User: The target is the N-terminal SAM-like domain of a phage integrase. Where does this 91-residue minibinder sit on it?

Target: MYRQIALNCFRYLDFKSFAEVDRLTMPEYKLLMKAVRLREIDKDYRNHLQAFLNFSVKAEKKVGKNKSKPVYKRFTNFYNYEKEVEKVLPDKKKQSRFSGIGKLLKK

Starting binder: SREALEFLRFLKRAGDRYTFEDWRRELRNPEFQRRVAELVRAFGIDDVLEARSEEERQERRLRFILELLDPDGGYIEEIIEELEEKVAAAN

Backbone model:
């Protein structure tokens, strides 16, 4: 069991020594490994989403007689990177409170 | 027994704070070794009893403690509850 724990720490948690492993408690190790498992699920989700999106990005809609157009004309219509980044930013209320102050206090 | 119950309660409290290094240090303590050996015999943990060297025995004792204290297993809580019922019934 301990050898497997150490191997998992080196392999998945980028630990560099047995001393780092030995400083863990069992609850801490279990929580870290749950995070590893969730990251693998997130990767699998992204891989499956990529396969689905490869089909969906090529989707067309009828716009009349015998003509079709792409559903998504621009990449930002398909995926808006800046909007996704904004979703993970600090609470807008907190950010608004400090944003004006930051301009006044900046160099 | 009551002595085993007290030791299991200690293990449960220590399980949240003890690092793997702390457990190795405890396994070098003769009194802790004695209490673990009593627990191993009482539970019939065959792999610890079958160890062929002191190093192998200590490694298997560590494995036994960590498996017992696995927060996902709930084993130590369940065993404590069973022993509490047994001790209460004996009185």
């Amino acid at each position: 069991m301990y050898r497997q724990i150490a191997l998992n720490c080196f392999r998945y948690l980028d630990f560099k020594s047995f001393a780092e492993v030995d400083r863990l408690t069992m609850p801490e190790y279990k929580l870290l490994m749950k995070a590893v498992r969730l990251r693998e699920i997130d990767k699998d989700y992204r891989n499956h989403l990529q396969a689905f999106l490869n089909f969906s990005v090529k989707a067309e809609k009828k716009v009349g007689k015998n003509k079709s157009k792409p559903v998504y004309k621009r990449f930002t219509n398909f995926y808006n990177y800046e909007k996704e980044v904004e979703k993970v930013l600090p609470d807008k209320k907190k950010q608004s409170r400090f944003s004006g102050i930051g301009k006044l206090l900046k160099k | 027994s009551r002595e085993a119950l007290e030791f299991l309660r200690f293990l449960k409290r220590a399980g949240d704070r003890y690092t793997f290094e702390d457990w190795r240090r405890e396994l070098r303590n003769p009194e802790f070794q004695r209490r673990v050996a009593e627990l191993v015999r009482a539970f019939g943990i065959d792999d610890v009893l079958e160890a062929r060297s002191e190093e192998e025995r200590q490694e298997r004792r560590l494995r036994f403690i960590l498996e017992l204290l696995d927060p996902d297993g709930g084993y130590i809580e369940e065993i404590i509850e069973e022993l509490e019922e047994k001790v209460a019934a004996a009185n």

Model: It covers the target's N-terminus and the stretch from Val21 to Lys30, with binder Phe20 nestled between them. Every structure and binding effect discussed here is computed, not measured. Each variant is compared with its parent, the best design so far.

User: Are the binder substitutions Thr19Tyr, Phe20Thr and Glu67Val together enhancing, neutral or detrimental?

Model: Strongly detrimental to predicted affinity. In the parent, Thr19 hydrogen-bonds to the backbone of target Asp22, Phe20 fills a largely hydrophobic pocket, and Glu67 touches target Met1. The variant cannot be placed reliably, so the cause is uncertain.

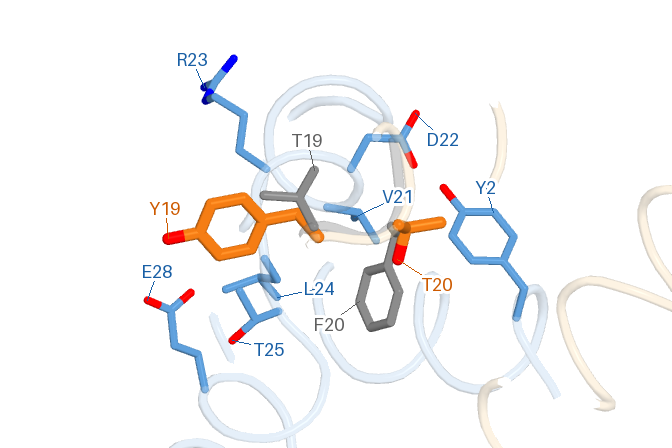
Phe20Thr and Thr19Tyr are overlaid on the parent's pose near target Tyr2, Asp22 and Leu24, with old side chains gray, new ones orange and target residues blue. Dashes in these pictures mark polar contacts in a single prediction; the discussion ignores those that don't recur across predictions.

User: Would Arg63Asp tighten or loosen the grip?

Model: Tighten it greatly, in the prediction, and this becomes the parent. Arg63 only rests against target Met1. Asp63 keeps that contact and, as the binder shifts, hydrogen-bonds to the backbone of target Met1 and Tyr2. A carboxylate plausibly suits the exposed NH groups at the start of a helix.

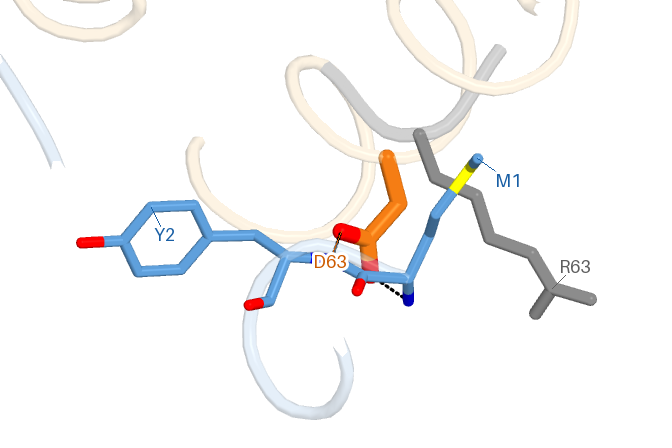
Arg63Asp is shown beside target Met1 and Tyr2.

User: Do Asp16Leu, Phe20Tyr and Asp63Leu bring stronger binding?

Model: No, predicted binding weakens sharply, and no reliable pose emerges. Asp16 only grazes the target, whereas Leu63 cannot make aspartate's side-chain hydrogen bonds and Tyr20 adds a hydroxyl to the pocket-filling ring. Either could contribute.

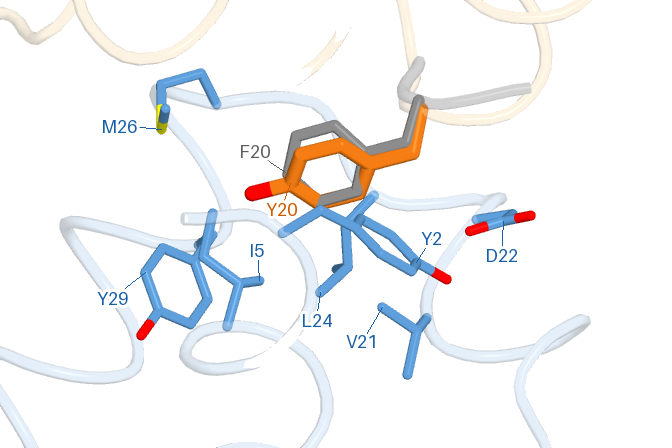
Phe20Tyr is overlaid on the parent's pose near target Ile5, Leu24 and Met26.

User: How would you classify Tyr18Leu, Asp63Val and Pro71Lys?

Model: Strongly detrimental, as modelled. Val63 loses the hydrogen bonds to the target's N-terminus, and Lys71 loses proline's contact with target Lys30, perhaps through charge repulsion. Binder position 18 stays peripheral.

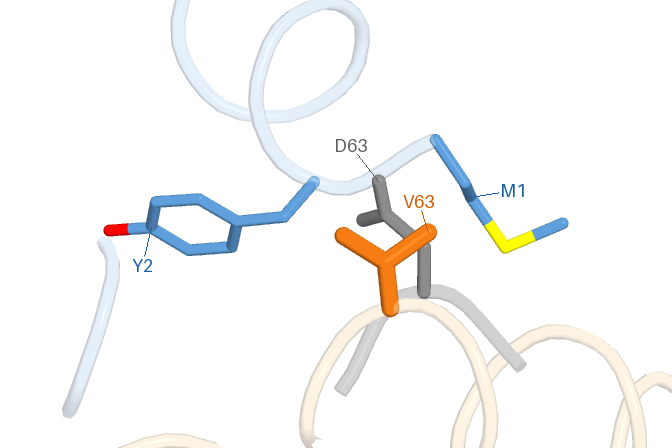
Asp63Val is shown beside target Met1 and Tyr2.

User: Would Glu21His tighten or loosen the grip?

Model: Neither, likely: predicted binding is similar, and the parent stays. Both residues touch target Asp22 and form a backbone-to-backbone hydrogen bond with it, which presumably makes the side chain less important.

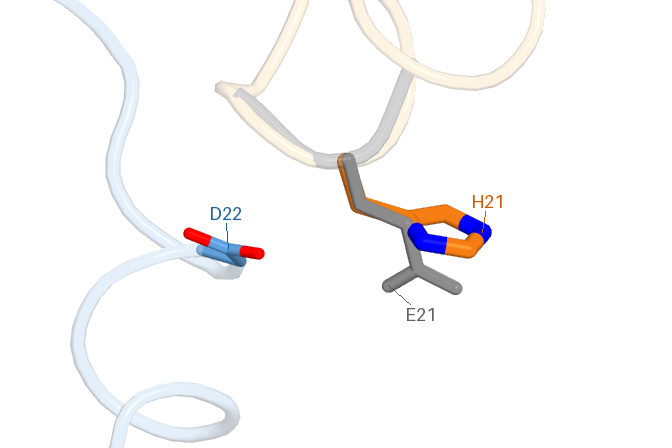
Glu21His is shown by target Asp22, with the parent overlaid on the new pose.

User: Do Leu66Asp, Asp72Glu and Ala89Glu strengthen binding?

Model: No, computed binding weakens. Asp66 gains a salt bridge to target Lys30 but gives up packing against target Met1 and Tyr2. Glu72 loses aspartate's bridge to that lysine, and binder position 89 makes no lasting contact. The new bridge apparently cannot offset the losses.

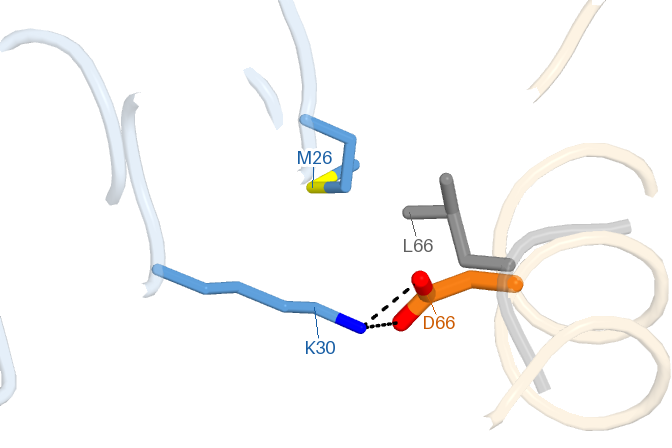
Leu66Asp is shown by target Met26 and Lys30, with the parent overlaid on the new pose.

User: Is Tyr18Val enhancing, neutral or detrimental?

Model: Detrimental, by prediction. Both side chains merely brush the target, but neighboring binder Thr19 loses its hydrogen bond to target Asp22. Tyrosine may help hold this binder loop in shape.

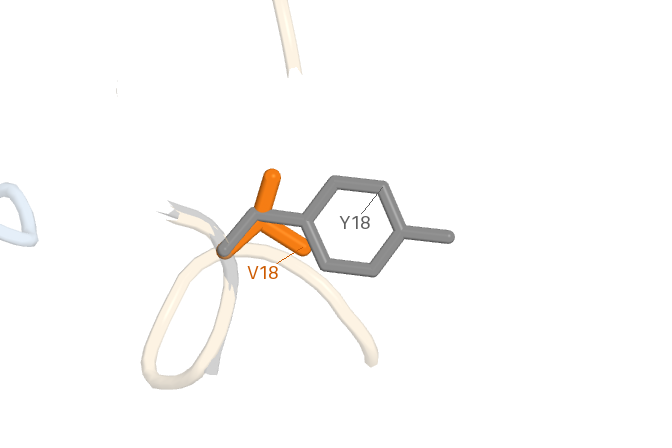
Tyr18Val is shown with no target residue close enough to draw.

User: Would Glu59Asp tighten or loosen the hold?

Model: Probably neither, as modelled, so the parent stays. Neither the longer nor the shorter acid makes a lasting contact with the target.

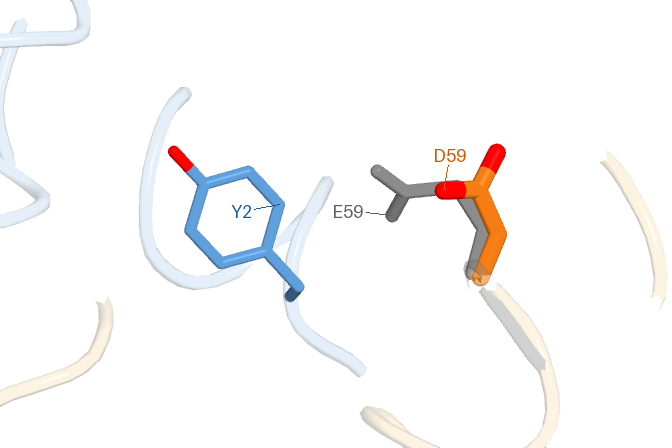
Glu59Asp is shown with target Tyr2.

User: Do Phe20Tyr, Leu66Ser and Pro71Leu bring stronger binding?

Model: No, predicted binding is far weaker. Tyr20 still occupies the pocket, but the small Ser66 loses target Tyr2, and Leu71 touches target Pro27 instead of Lys30. The binder shifts and its Asp63 loses both hydrogen bonds. No single substitution can be blamed.

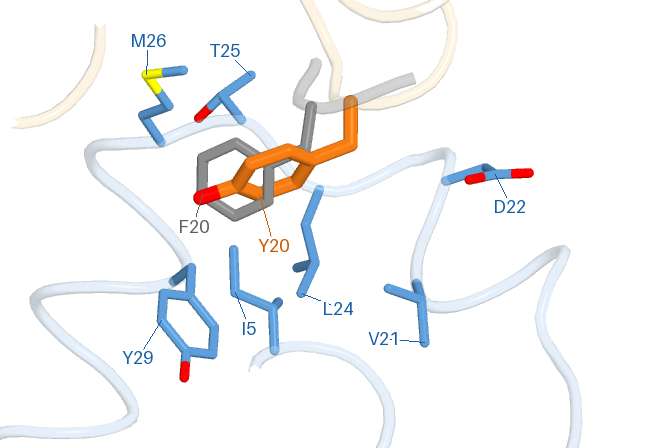
Phe20Tyr is shown near target Ile5, Met26 and Tyr29, with the parent overlaid on the new pose.

User: How would you classify Arg17Ile, Arg24Trp and Asp70Leu?

Model: About neutral for predicted affinity, and they are not kept. Salt bridges to target Asp22 and Lys30 vanish, while Trp24 and Leu70 retain contact with target Tyr2 and Met1, respectively. Ile17 stays peripheral. The bridges may be dispensable, or new contacts may compensate, including a hydrogen bond between binder Leu69's backbone and target Lys30.

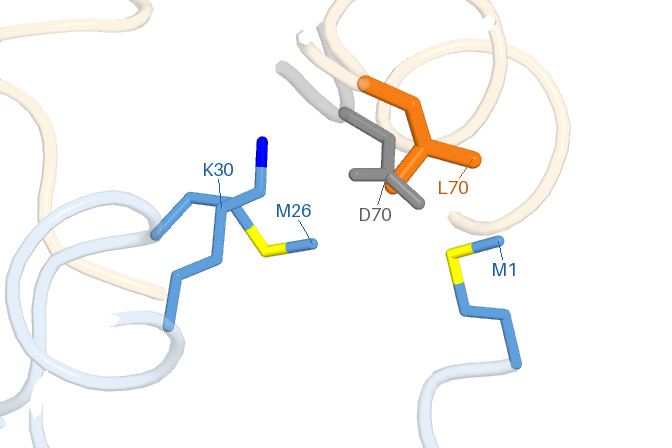
Asp70Leu is shown with target Met1, Met26 and Lys30.

User: Would Tyr18Ile, Thr19Trp and Glu59Asp tighten or loosen the grip?

Model: Loosen it greatly, the prediction says, leaving no dependable pose. Since Glu59Asp alone is neutral, the two loop substitutions are the likelier cause. Tryptophan may be too bulky where Thr19 meets target Asp22, Arg23 and Leu24.

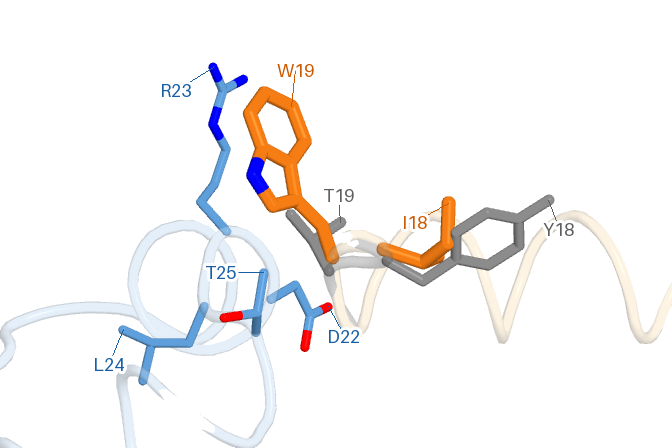
Thr19Trp and Tyr18Ile are shown near target Asp22, Arg23 and Leu24.

User: Do Tyr75Leu, Ile79Ala and Glu82Ala strengthen binding?

Model: Yes, stronger binding is predicted, and this becomes the parent. All three lie in the binder's last helix and make no lasting target contact before or after, so the contacts do not explain the gain.

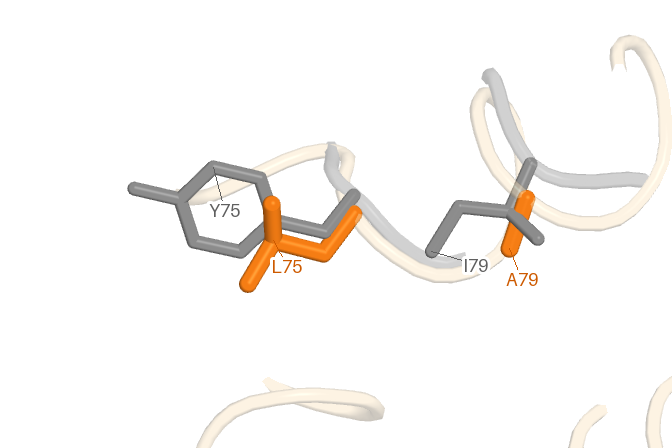
Tyr75Leu and Ile79Ala are shown with no target residue close enough to draw.

User: Are Asp16Glu, Tyr18Phe and Leu66Phe enhancing, neutral or detrimental?

Model: Strongly detrimental to computed affinity. Binder positions 16 and 18 still only skim the target. Phe66 adds contact with target Met1, but the binder shifts and Asp63 loses its hydrogen bond to target Tyr2. The larger ring may disturb the fit.

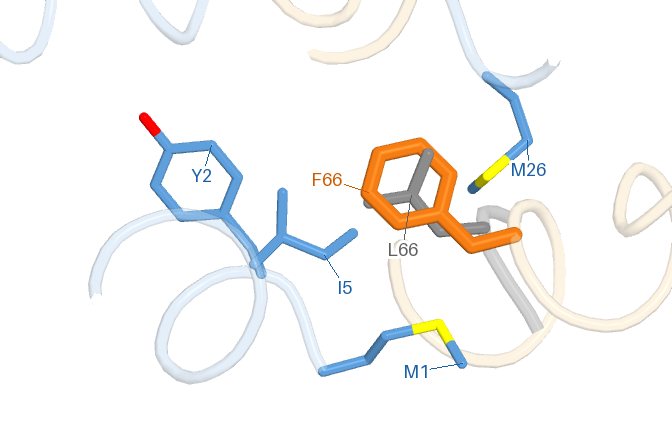
Leu66Phe is shown among target Met1, Tyr2, Ile5 and Met26.

User: Would Thr19Trp, Arg24Tyr and Asp70Trp tighten or loosen the hold?

Model: Loosen it greatly, as modelled. Trp19 loses the hydrogen bond to target Asp22, and the other two trade salt bridges for new contacts. In the shifted pose, binder Phe20 loses target Tyr2 and Val21, suggesting that the added bulk unseats it.

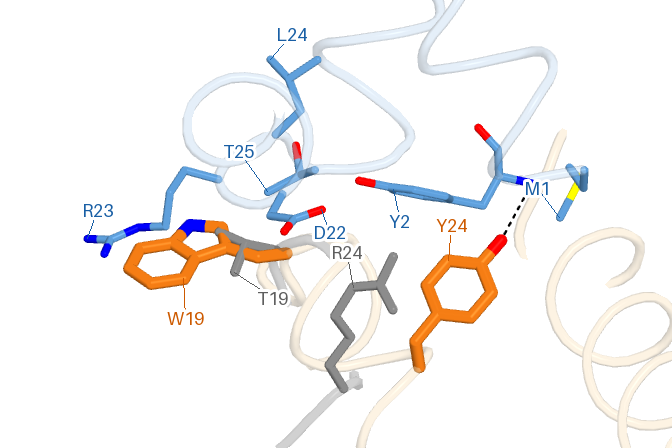
Thr19Trp and Arg24Tyr are shown near target Tyr2, Asp22 and Arg23.

User: Does Asp63Ile bring stronger binding than the parent's?

Model: No, predicted binding falls steeply. Isoleucine still touches target Met1, but its side chain cannot hydrogen-bond to the target backbone. As arginine also fares far worse here, this single substitution points to the value of those bonds.

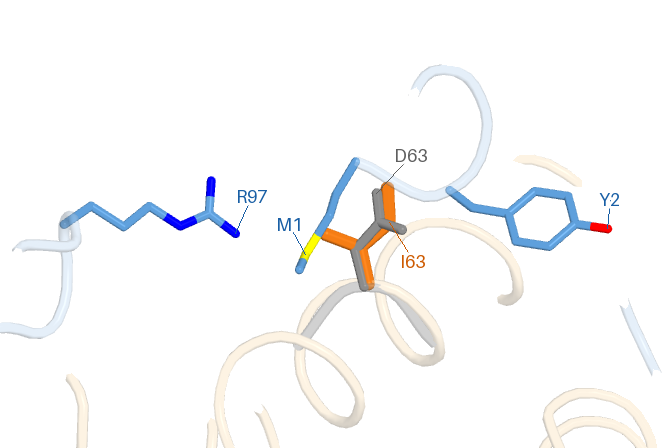
Asp63Ile is shown by target Met1, Tyr2 and Arg97, with the parent overlaid on the new pose.

User: How would you classify Phe20Tyr alone?

Model: Detrimental, by prediction. The backbone hydrogen bonds to target Asp22 and Leu24 survive, as does the packing, except against target Thr25. The hydroxyl may be costly to bury among nonpolar side chains.

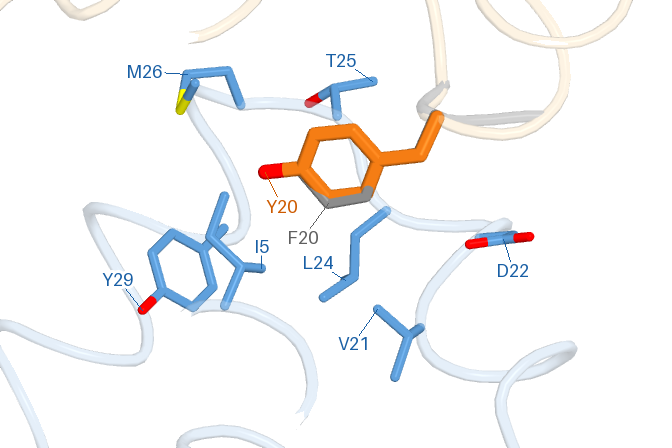
Phe20Tyr is shown among target Ile5, Val21, Leu24 and Met26.

User: Would Val36Leu, Leu62Phe and Leu66Phe tighten or loosen the grip?

Model: Loosen it, in the prediction. Leu36 makes no lasting contact, while both new rings reach more target residues than the leucines do. Yet the binder shifts, and target Tyr2 loses both binder Phe20's packing and Asp63's hydrogen bond. The added contacts seem to displace more useful ones.

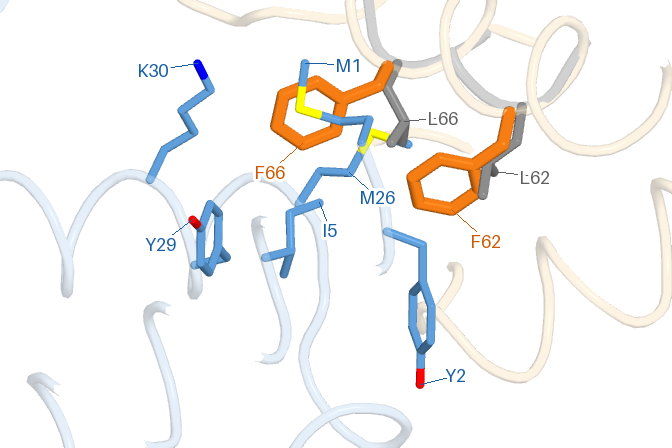
Leu66Phe and Leu62Phe are shown near target Tyr2, Ile5 and Met26, with the parent overlaid on the new pose.

User: Which design comes out best overall?

Model: The one carrying Arg63Asp, Tyr75Leu, Ile79Ala and Glu82Ala, which is predicted to bind far better than the start and has a confidently modelled interface.

Final binder: SREALEFLRFLKRAGDRYTFEDWRRELRNPEFQRRVAELVRAFGIDDVLEARSEEERQERRLDFILELLDPDGGLIEEAIEALEEKVAAAN

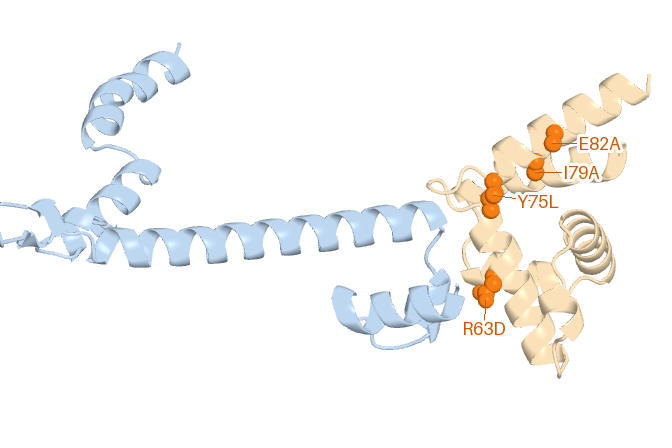
The final complex shows the target in pale blue, the binder in pale orange and side chains that differ from the start as orange spheres.

User: What does this target want from a binder?

Model: The predictions favor two anchors: phenylalanine at binder position 20, in the pocket lined by target Tyr2, Ile5, Val21, Leu24 and Met26, and aspartate at 63, bonded to the backbone of target Met1 and Tyr2.

Around these, they favor keeping binder Tyr18 and the small Thr19, the backbone hydrogen bonds from 20 and 21, leucines at 62 and 66, and Pro71 and Asp72 beside target Lys30, though much of that evidence comes from combined substitutions. Binder positions 21 and 59 tolerate the substitutions tried, and the salt bridges from 24 and 70 appear replaceable. Smaller residues at 75, 79 and 82 help as a group.

The predictions disfavor tyrosine at 20, arginine or hydrophobic residues at 63, and combinations that put aromatic rings at 19 or 66, or small polar residues at 66.